Predicted effects of mutations in a nanobody designed against a CPCC domain protein

The target is a cysteine-rich CPCC domain-containing protein from Eubacteriales.

Target sequence: MLDEVVGVYPCLCCGYKTLPVPKEDAIAYICPVCFWENDVFISSDDNSSDENSGMSLNEAKQNFKMYRACKKEYLSNVREPFESEMPK

Starting nanobody (VHH) sequence: QVQLVETGGGLVQPGGSLRLSCAASGFIFADYTMGWARQVPGKGLEWVSYIKIDGRQYYQSSVKGRFTISRDNAKSTVYLQMNSLKPEDTAVYYCARVGYEYEYPDDDKKLVYWGQGTQVTVSS

Computed backbone of the complex, before any changes:
């Protein structure tokens, strides 16, 4: 049981273990906790992310700290992390 | 059985154009994000472009403005139009199906399916 799903990977925005594959391979994956869409094409946390309508990862992290979503318009889309998704 | 078959590679001079095609079968094509990655000689695999089911397209910065991804759901085919080709675009190009949404629960299913690749060589 643990071996099959162990290694769910952290979302770059919120840090919870929501990614099903490493971030380098998580094309177009939307984190259910913060709603950040993983962007394999940005190289810096300050780069504008086209997948996220021009928002940078740093902006998304700040938003998550403030209101628990990467962007206010996603407040109704997000959920609290499961216990299994908590970082260690 | 998922199959992805790439065609359209070849030898071209710098500044030239190529159009890659990827014929897909064994799944409901319209339900999946499709993409292109490439393996440059001596380097790892890098993503080039992908196109979502609603038609939104995204590109690596080095190919923006030169490459265009498109899809034809009626033909179950994804394309990569490559213009203004440069020697650094030389690579094996792979078609990919990206699937994080399963039709049935099956832990054995791959999250990304790859084609066999097609060689693109840009040489003066």
């Amino acid at each position: 049981m643990l071996d099959e799903v162990v290694g769910v990977y952290p979302c770059l925005c919120c840090g919870y273990k929501t990614l099903p594959v490493p971030k380098e391979d998580a094309i177009a994956y939307i984190c259910p906790v913060c709603f950040w869409e993983n962007d394999v094409f940005i190289s810096s946390d300050d780069n504008s992310s086209d997948e996220n309508s021009g928002m940078s990862l740093n902006e998304a992290k700040q938003n998550f700290k403030m209101y628990r979503a990467c962007k206010k318009e996603y407040l109704s889309n997000v959920r609290e992390p499961f216990e299994s998704e908590m970082p260690k | 059985q998922v199959q992805l078959v790439e065609t359209g590679g070849g030898l071209v001079q710098p500044g030239g154009s190529l159009r890659l095609s990827c014929a897909a079968s064994g799944f409901i094509f319209a339900d999946y994000t499709m993409g292109w990655a490439r393996q440059v000689p001596g380097k790892g695999l890098e993503w080039v472009s992908y196109i979502k089911i609603d038609g939104r397209q995204y590109y690596q910065s080095s190919v923006k403005g030169r490459f265009t991804i498109s899809r034809d759901n009626a033909k179950s085919t994804v394309y990569l139009q490559m213009n203004s080709l440069k020697p650094e675009d030389t690579a094996v190009y792979y078609c990919a199906r990206v699937g994080y949404e399963y039709e049935y629960p099956d832990d054995d299913k791959k999250l990304v399916y790859w084609g066999q690749g097609t060689q693109v060589t840009v040489s003066s």

All structures and effects on binding described here are computed by a predictive model, and none has been measured in the laboratory.

The first mutant, Y50R in CDR2 of the binder (numbered sequentially along the chain), is predicted to be strongly damaging. In the starting design, Y50 lies against target residues I27, A28, F41 and E51 and forms a hydrogen bond with E51. Tyrosine suits this mixed surface because its ring can cover nonpolar side chains while its hydroxyl meets a carboxylate. Arginine could in principle pair with the glutamate, but the model finds no reliable placement for the mutant, which suggests that a flexible, charged side chain cannot stand in for the ring. The starting sequence remains the working design.

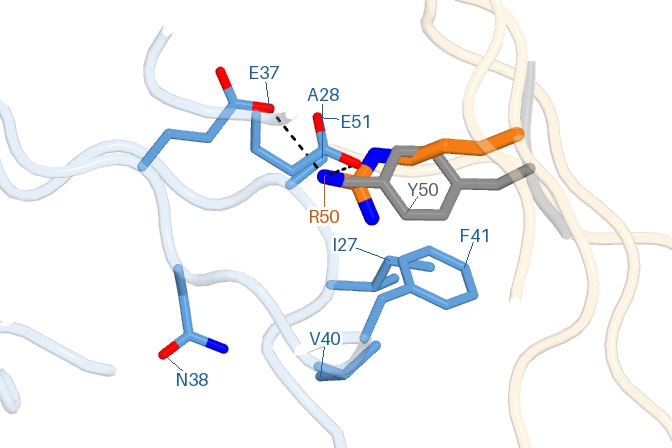
Y50R, with the old side chain in gray, the new one in orange and target residues, including I27, A28, F41 and E51, in blue. Throughout, dashed lines are the polar contacts of just the one model drawn; the text follows the consensus of the predictions, so the two can differ.

The triple mutant Y58P/Y100P/L111T is disfavored by the calculation. In the working design, Y58 of CDR2 rests on target F41, D50 and E51. In CDR3, Y100 contacts target P20, A26 and Y29 and hydrogen bonds to the backbone of D25 and I27, while binder L111 covers target P20 and V21. The prolines remove aromatic rings and restrict the backbone, and threonine offers less nonpolar surface than leucine. Any of these changes could contribute, and the mutant's binding mode is too uncertain to distinguish them.

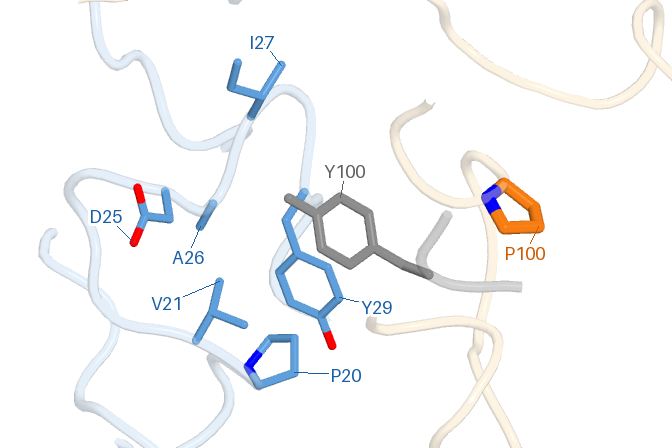
Y100P, with the mutant superimposed on the working design's pose, near target P20, D25, A26, I27 and Y29.

K52I, in CDR2, is predicted to be tolerated. Binder K52 forms a salt bridge with target E37, whereas the isoleucine only grazes target A28. In the mutant, binder R56 takes over the pairing with E37, and this compensation may explain why removing the lysine makes little difference. With no clear gain, the mutation is not carried forward.

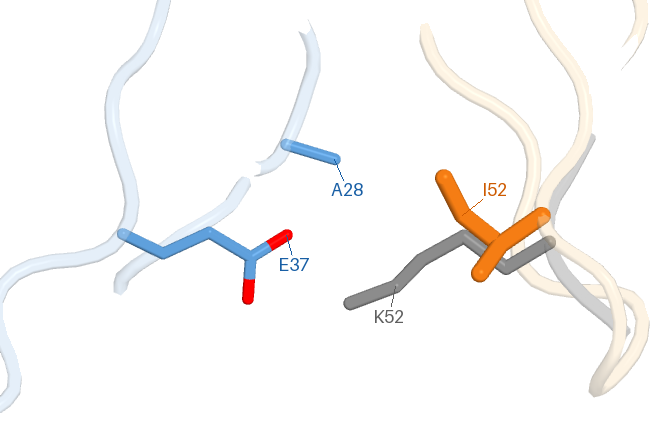
K52I beside target A28 and E37.

The calculation strongly disfavors Y50S. Serine keeps a hydroxyl group but holds it much closer to the backbone, probably too far from target E51 to reproduce the tyrosine's hydrogen bond. It also has little surface to offer target I27, A28 and F41. No dependable complex emerges, so the idea that serine leaves a gap in the interface is an inference from its size.

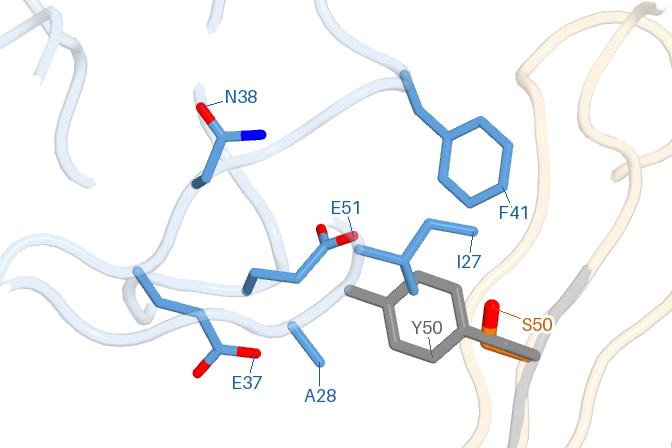
Y50S, overlaid on the working design's pose, with target residues including I27, A28, F41 and E51.

For K52Y, the predicted effect is severely damaging. The charge that pairs with target E37 is removed, and the nanobody can no longer be positioned with confidence. Loss of charge is an incomplete explanation, because the uncharged isoleucine is tolerated. The larger, rigid ring may fit poorly near target A28 and E37, or it may keep binder R56 from replacing the salt bridge.

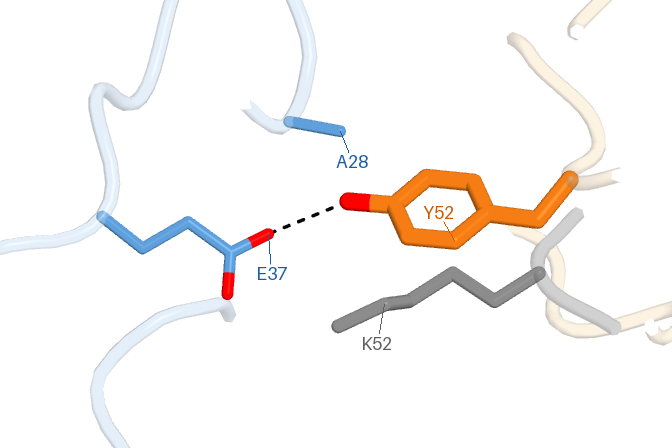
K52Y with target A28 and E37.

Y50T is strongly disfavored by the calculation. Threonine has a methyl group that serine lacks, yet it is still far shorter than tyrosine, and the resulting complex is again uncertain. The two results together suggest that a hydroxyl on a short side chain cannot replace a residue that spans target I27 and F41 and also reaches E51.

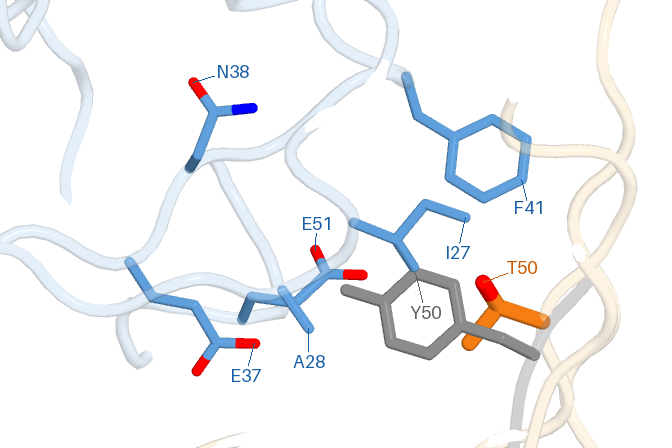
Y50T among target residues including I27, A28, F41 and E51.

The charge reversal K52E is predicted to be highly damaging. It puts a carboxylate where the lysine paired with target E37, and the model does not settle on a trustworthy arrangement of the two proteins. Repulsion is a plausible cause, since the surface facing CDR2 also carries target D50 and E51. This would fit the acceptance of neutral isoleucine at the same position.

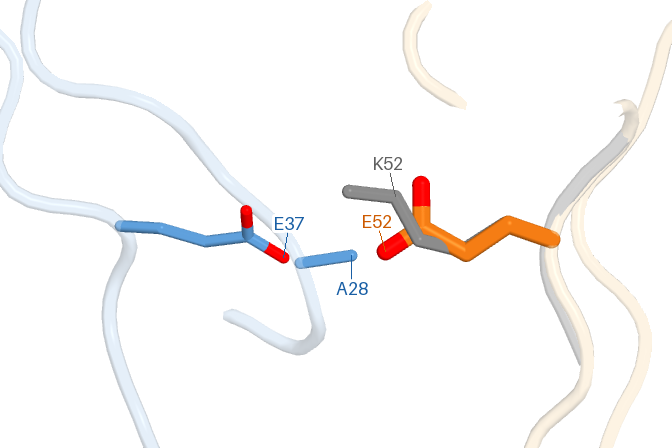
K52E, placed on the working design's pose, next to target A28 and E37.

V98L, in CDR3, is disfavored by the calculation. Binder V98 sits against target I27, a side chain also contacted by binder W47 and Y50. Leucine preserves the nonpolar character but is longer and branches farther from the backbone. Its contacts cannot be assigned reliably, though one reasonable reading is that the space around I27 is too closely filled to accept the extra bulk.

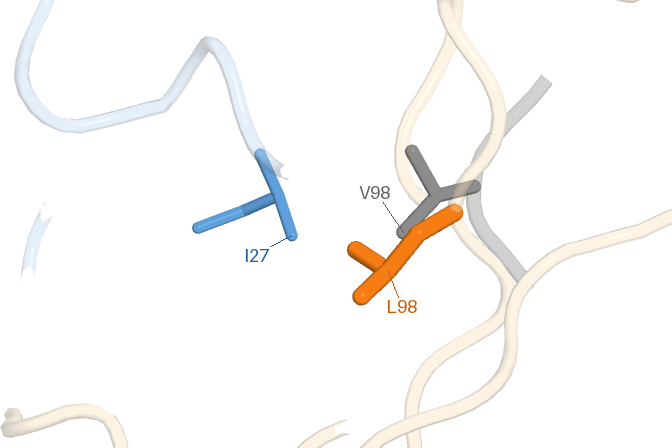
V98L next to target I27.

The combination Y50M/Y58R/L111I is predicted to be strongly damaging. It replaces both CDR2 tyrosines that lie against target F41 and E51, and it reshapes the side chain covering target P20 and V21. The prediction gives no credible geometry from which to read new contacts. Methionine lacks both the ring and the hydroxyl of binder Y50, and the earlier single mutants make it a likely contributor, but this mutant does not separate the three effects.

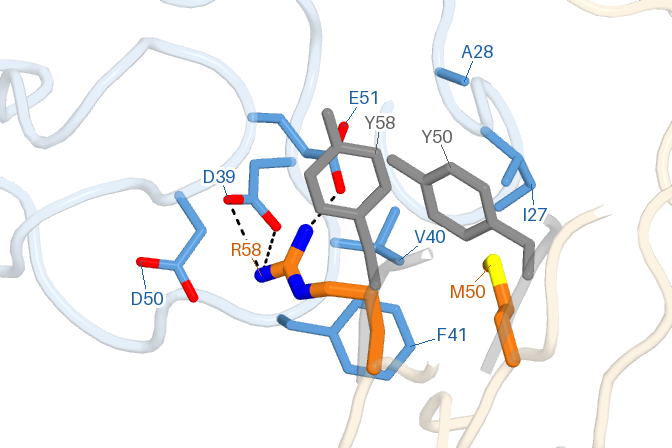
Y50M and Y58R with target residues including I27, A28, F41, D50 and E51.

The calculation heavily disfavors K52N/Y59K/Y100W. Asparagine cannot keep the salt bridge from binder K52 to target E37, and the new lysine replaces a CDR2 tyrosine that only brushes target F41. Tryptophan remains aromatic, but its size and hydrogen bonding geometry differ from those of binder Y100, which reaches the target backbone at D25 and I27. The mutant has no well-defined binding mode, and the loss cannot be assigned to any one mutation.

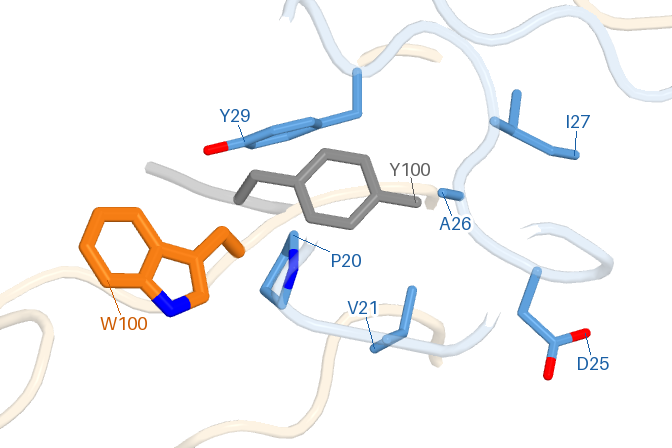
Y100W, with the mutant laid over the working design's pose, near target P20, D25, A26, I27 and Y29.

A30S, in CDR1, is tolerated in the prediction. Neither alanine nor serine makes a persistent contact with the target. Elsewhere, binder Y100 loses its hydrogen bond to the backbone of target D25 and its contact with A26. Because the outcome is essentially unchanged, those particular interactions appear to be dispensable. The working design keeps A30.

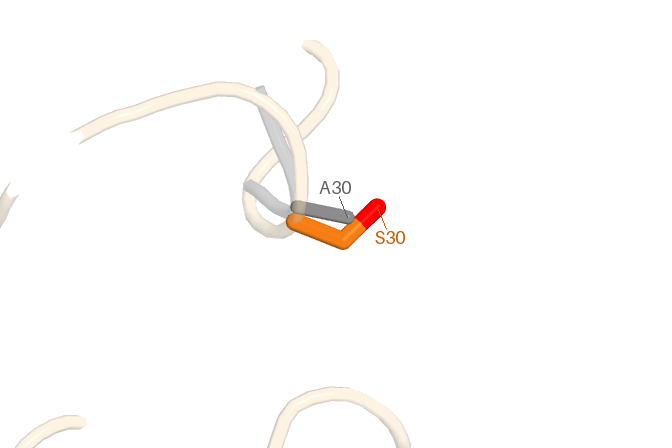
A30S, with no target residue near enough to be drawn.

Y50M/Y100E/L111R is predicted to be severely damaging. Besides removing the tyrosine that bonds to target E51, it introduces charges at two CDR3 positions that cover a largely nonpolar surface, formed by target P20, V21, A26 and Y29. Burying charged groups without partners is generally costly, and glutamate might also be repelled by target D25. These explanations remain tentative, since the mutations occur together and the model cannot place the mutant reliably.

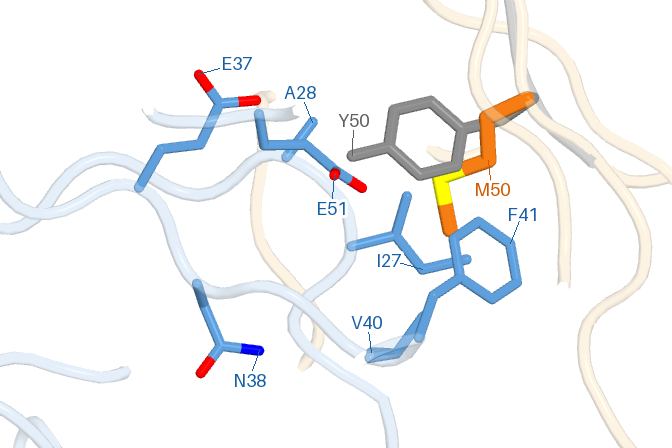
Y50M, superimposed on the working design's pose, with target residues including I27, A28, F41 and E51.

Y58R/Y102Q/K109Y is predicted to be advantageous. Binder R58 retains the tyrosine's contacts with target F41, D50 and E51 and adds a salt bridge to E51. Binder K52 also gains a salt bridge to target E51 and a contact with A28, while binder Y100 gives up its hydrogen bond to the backbone of target D25. CDR3 positions 102 and 109 have no lasting contact with the target before or after mutation.

Arginine suits this acidic patch because its long side chain can lie along the surface while presenting a positive charge. Y58R is therefore the most direct explanation, although it is not tested alone and the other mutations could act through the conformation of CDR3. Its presence here also suggests that it is not the main liability in Y50M/Y58R/L111I. All three mutations are carried into the new working design.

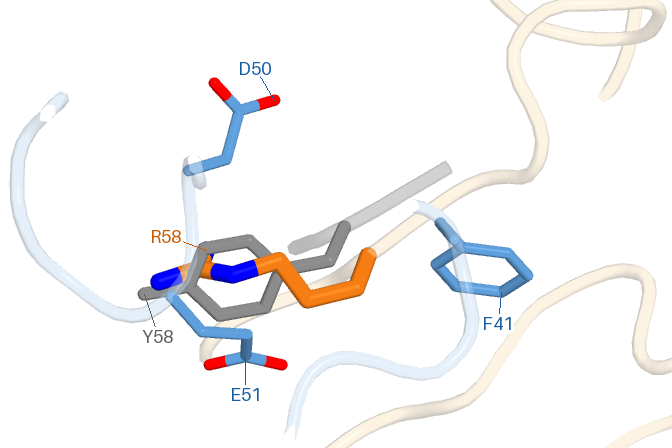
Y58R with target F41, D50 and E51.

On this background, E101D/D108G/L111E is disfavored by the calculation. Binder L111 covers target P20 and V21, whereas E111 makes no sustained contact. The nanobody shifts on the target, and binder Y109 comes to rest against P20. CDR3 positions 101 and 108 do not steadily engage the target in either design. Replacing a nonpolar contact with a carboxylate is a plausible cause of the decline, but an effect of the other mutations, such as added loop flexibility from glycine, cannot be excluded. None of the three is retained.

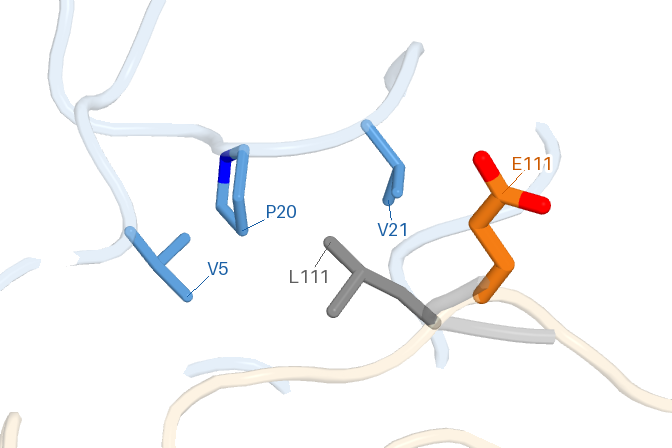
L111E with target V5, P20 and V21.

V112I, in CDR3, is favored by the calculation. The valine makes only marginal contact with target D25, while the isoleucine fits against both V21 and D25. Isoleucine keeps the branching of valine and adds one carbon, which appears to extend the nonpolar contact that neighboring binder L111 makes with target V21. As the only change in this mutant, V112I can be credited with the improvement, and it joins the working design.

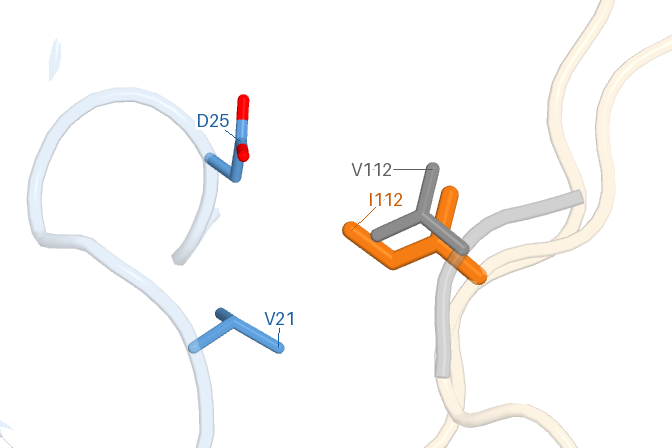
V112I beside target V21 and D25.

Y50F is predicted to be strongly damaging. Phenylalanine maintains the contacts that tyrosine makes with target I27, F41 and E51 in the working design, but it loses the hydrogen bond to E51. Since the side chains differ only by a hydroxyl, the result points to that bond as important, perhaps because it satisfies a carboxylate that the binder partly shields from water. Taken with Y50S and Y50T, it suggests that the position needs both the hydroxyl and the ring that holds it in place. Y50 is retained.

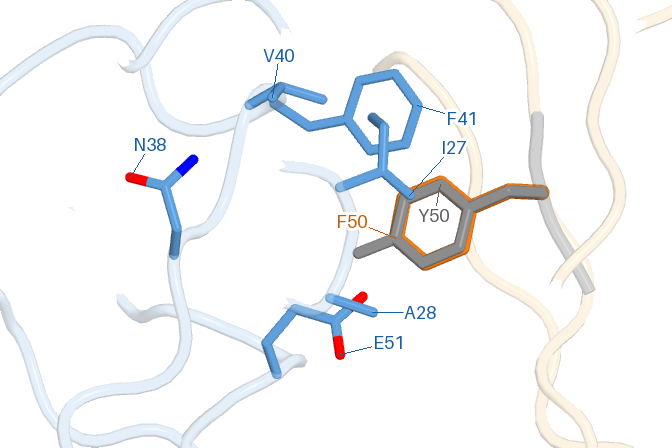
Y50F among target residues including I27, F41 and E51.

The best design overall is Y58R/Y102Q/K109Y/V112I. The calculation strongly favors it over the starting nanobody, and its interface is predicted with moderate confidence.

Final sequence: QVQLVETGGGLVQPGGSLRLSCAASGFIFADYTMGWARQVPGKGLEWVSYIKIDGRQRYQSSVKGRFTISRDNAKSTVYLQMNSLKPEDTAVYYCARVGYEQEYPDDDYKLIYWGQGTQVTVSS

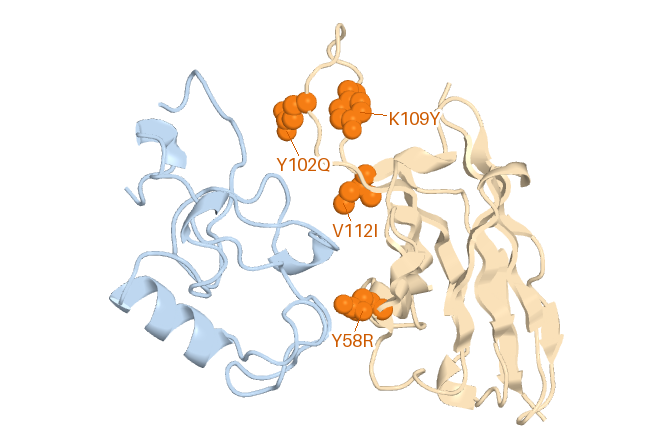
The complete final complex, with the target in pale blue, the binder in pale orange and the side chains that differ from the start as orange spheres.

The predictions favor a binder that covers the nonpolar residues in this target's loops and supplies polar partners to the adjacent acidic residues. Around target I27, V40 and F41, the modelled interface uses binder W47, Y50, Q60 and V98, with W47 also hydrogen bonding to the backbone of target E24. Tyrosine at position 50 is the clearest preference, and valine is favored over leucine at 98. Target E37, D50 and E51 are met by the positive side chains of binder K52, R58 and K64, although position 52 also accepts isoleucine. The framework residues W47, Q60 and K64 are never varied, so their roles rest on modelled contacts alone.

In CDR3, the predictions favor isoleucine at 112 against target V21 and D25. They also support keeping L111 over target P20 and V21, and Y100 against target P20, A26, Y29 and the backbone of I27, though these two binder positions are varied only in combined mutants. The changes to avoid, according to the calculation, are removing the ring or hydroxyl at 50, placing glutamate or tyrosine at 52, lengthening the side chain at 98 and, less certainly, introducing proline at 58 or 100 or a charge at 100 or 111.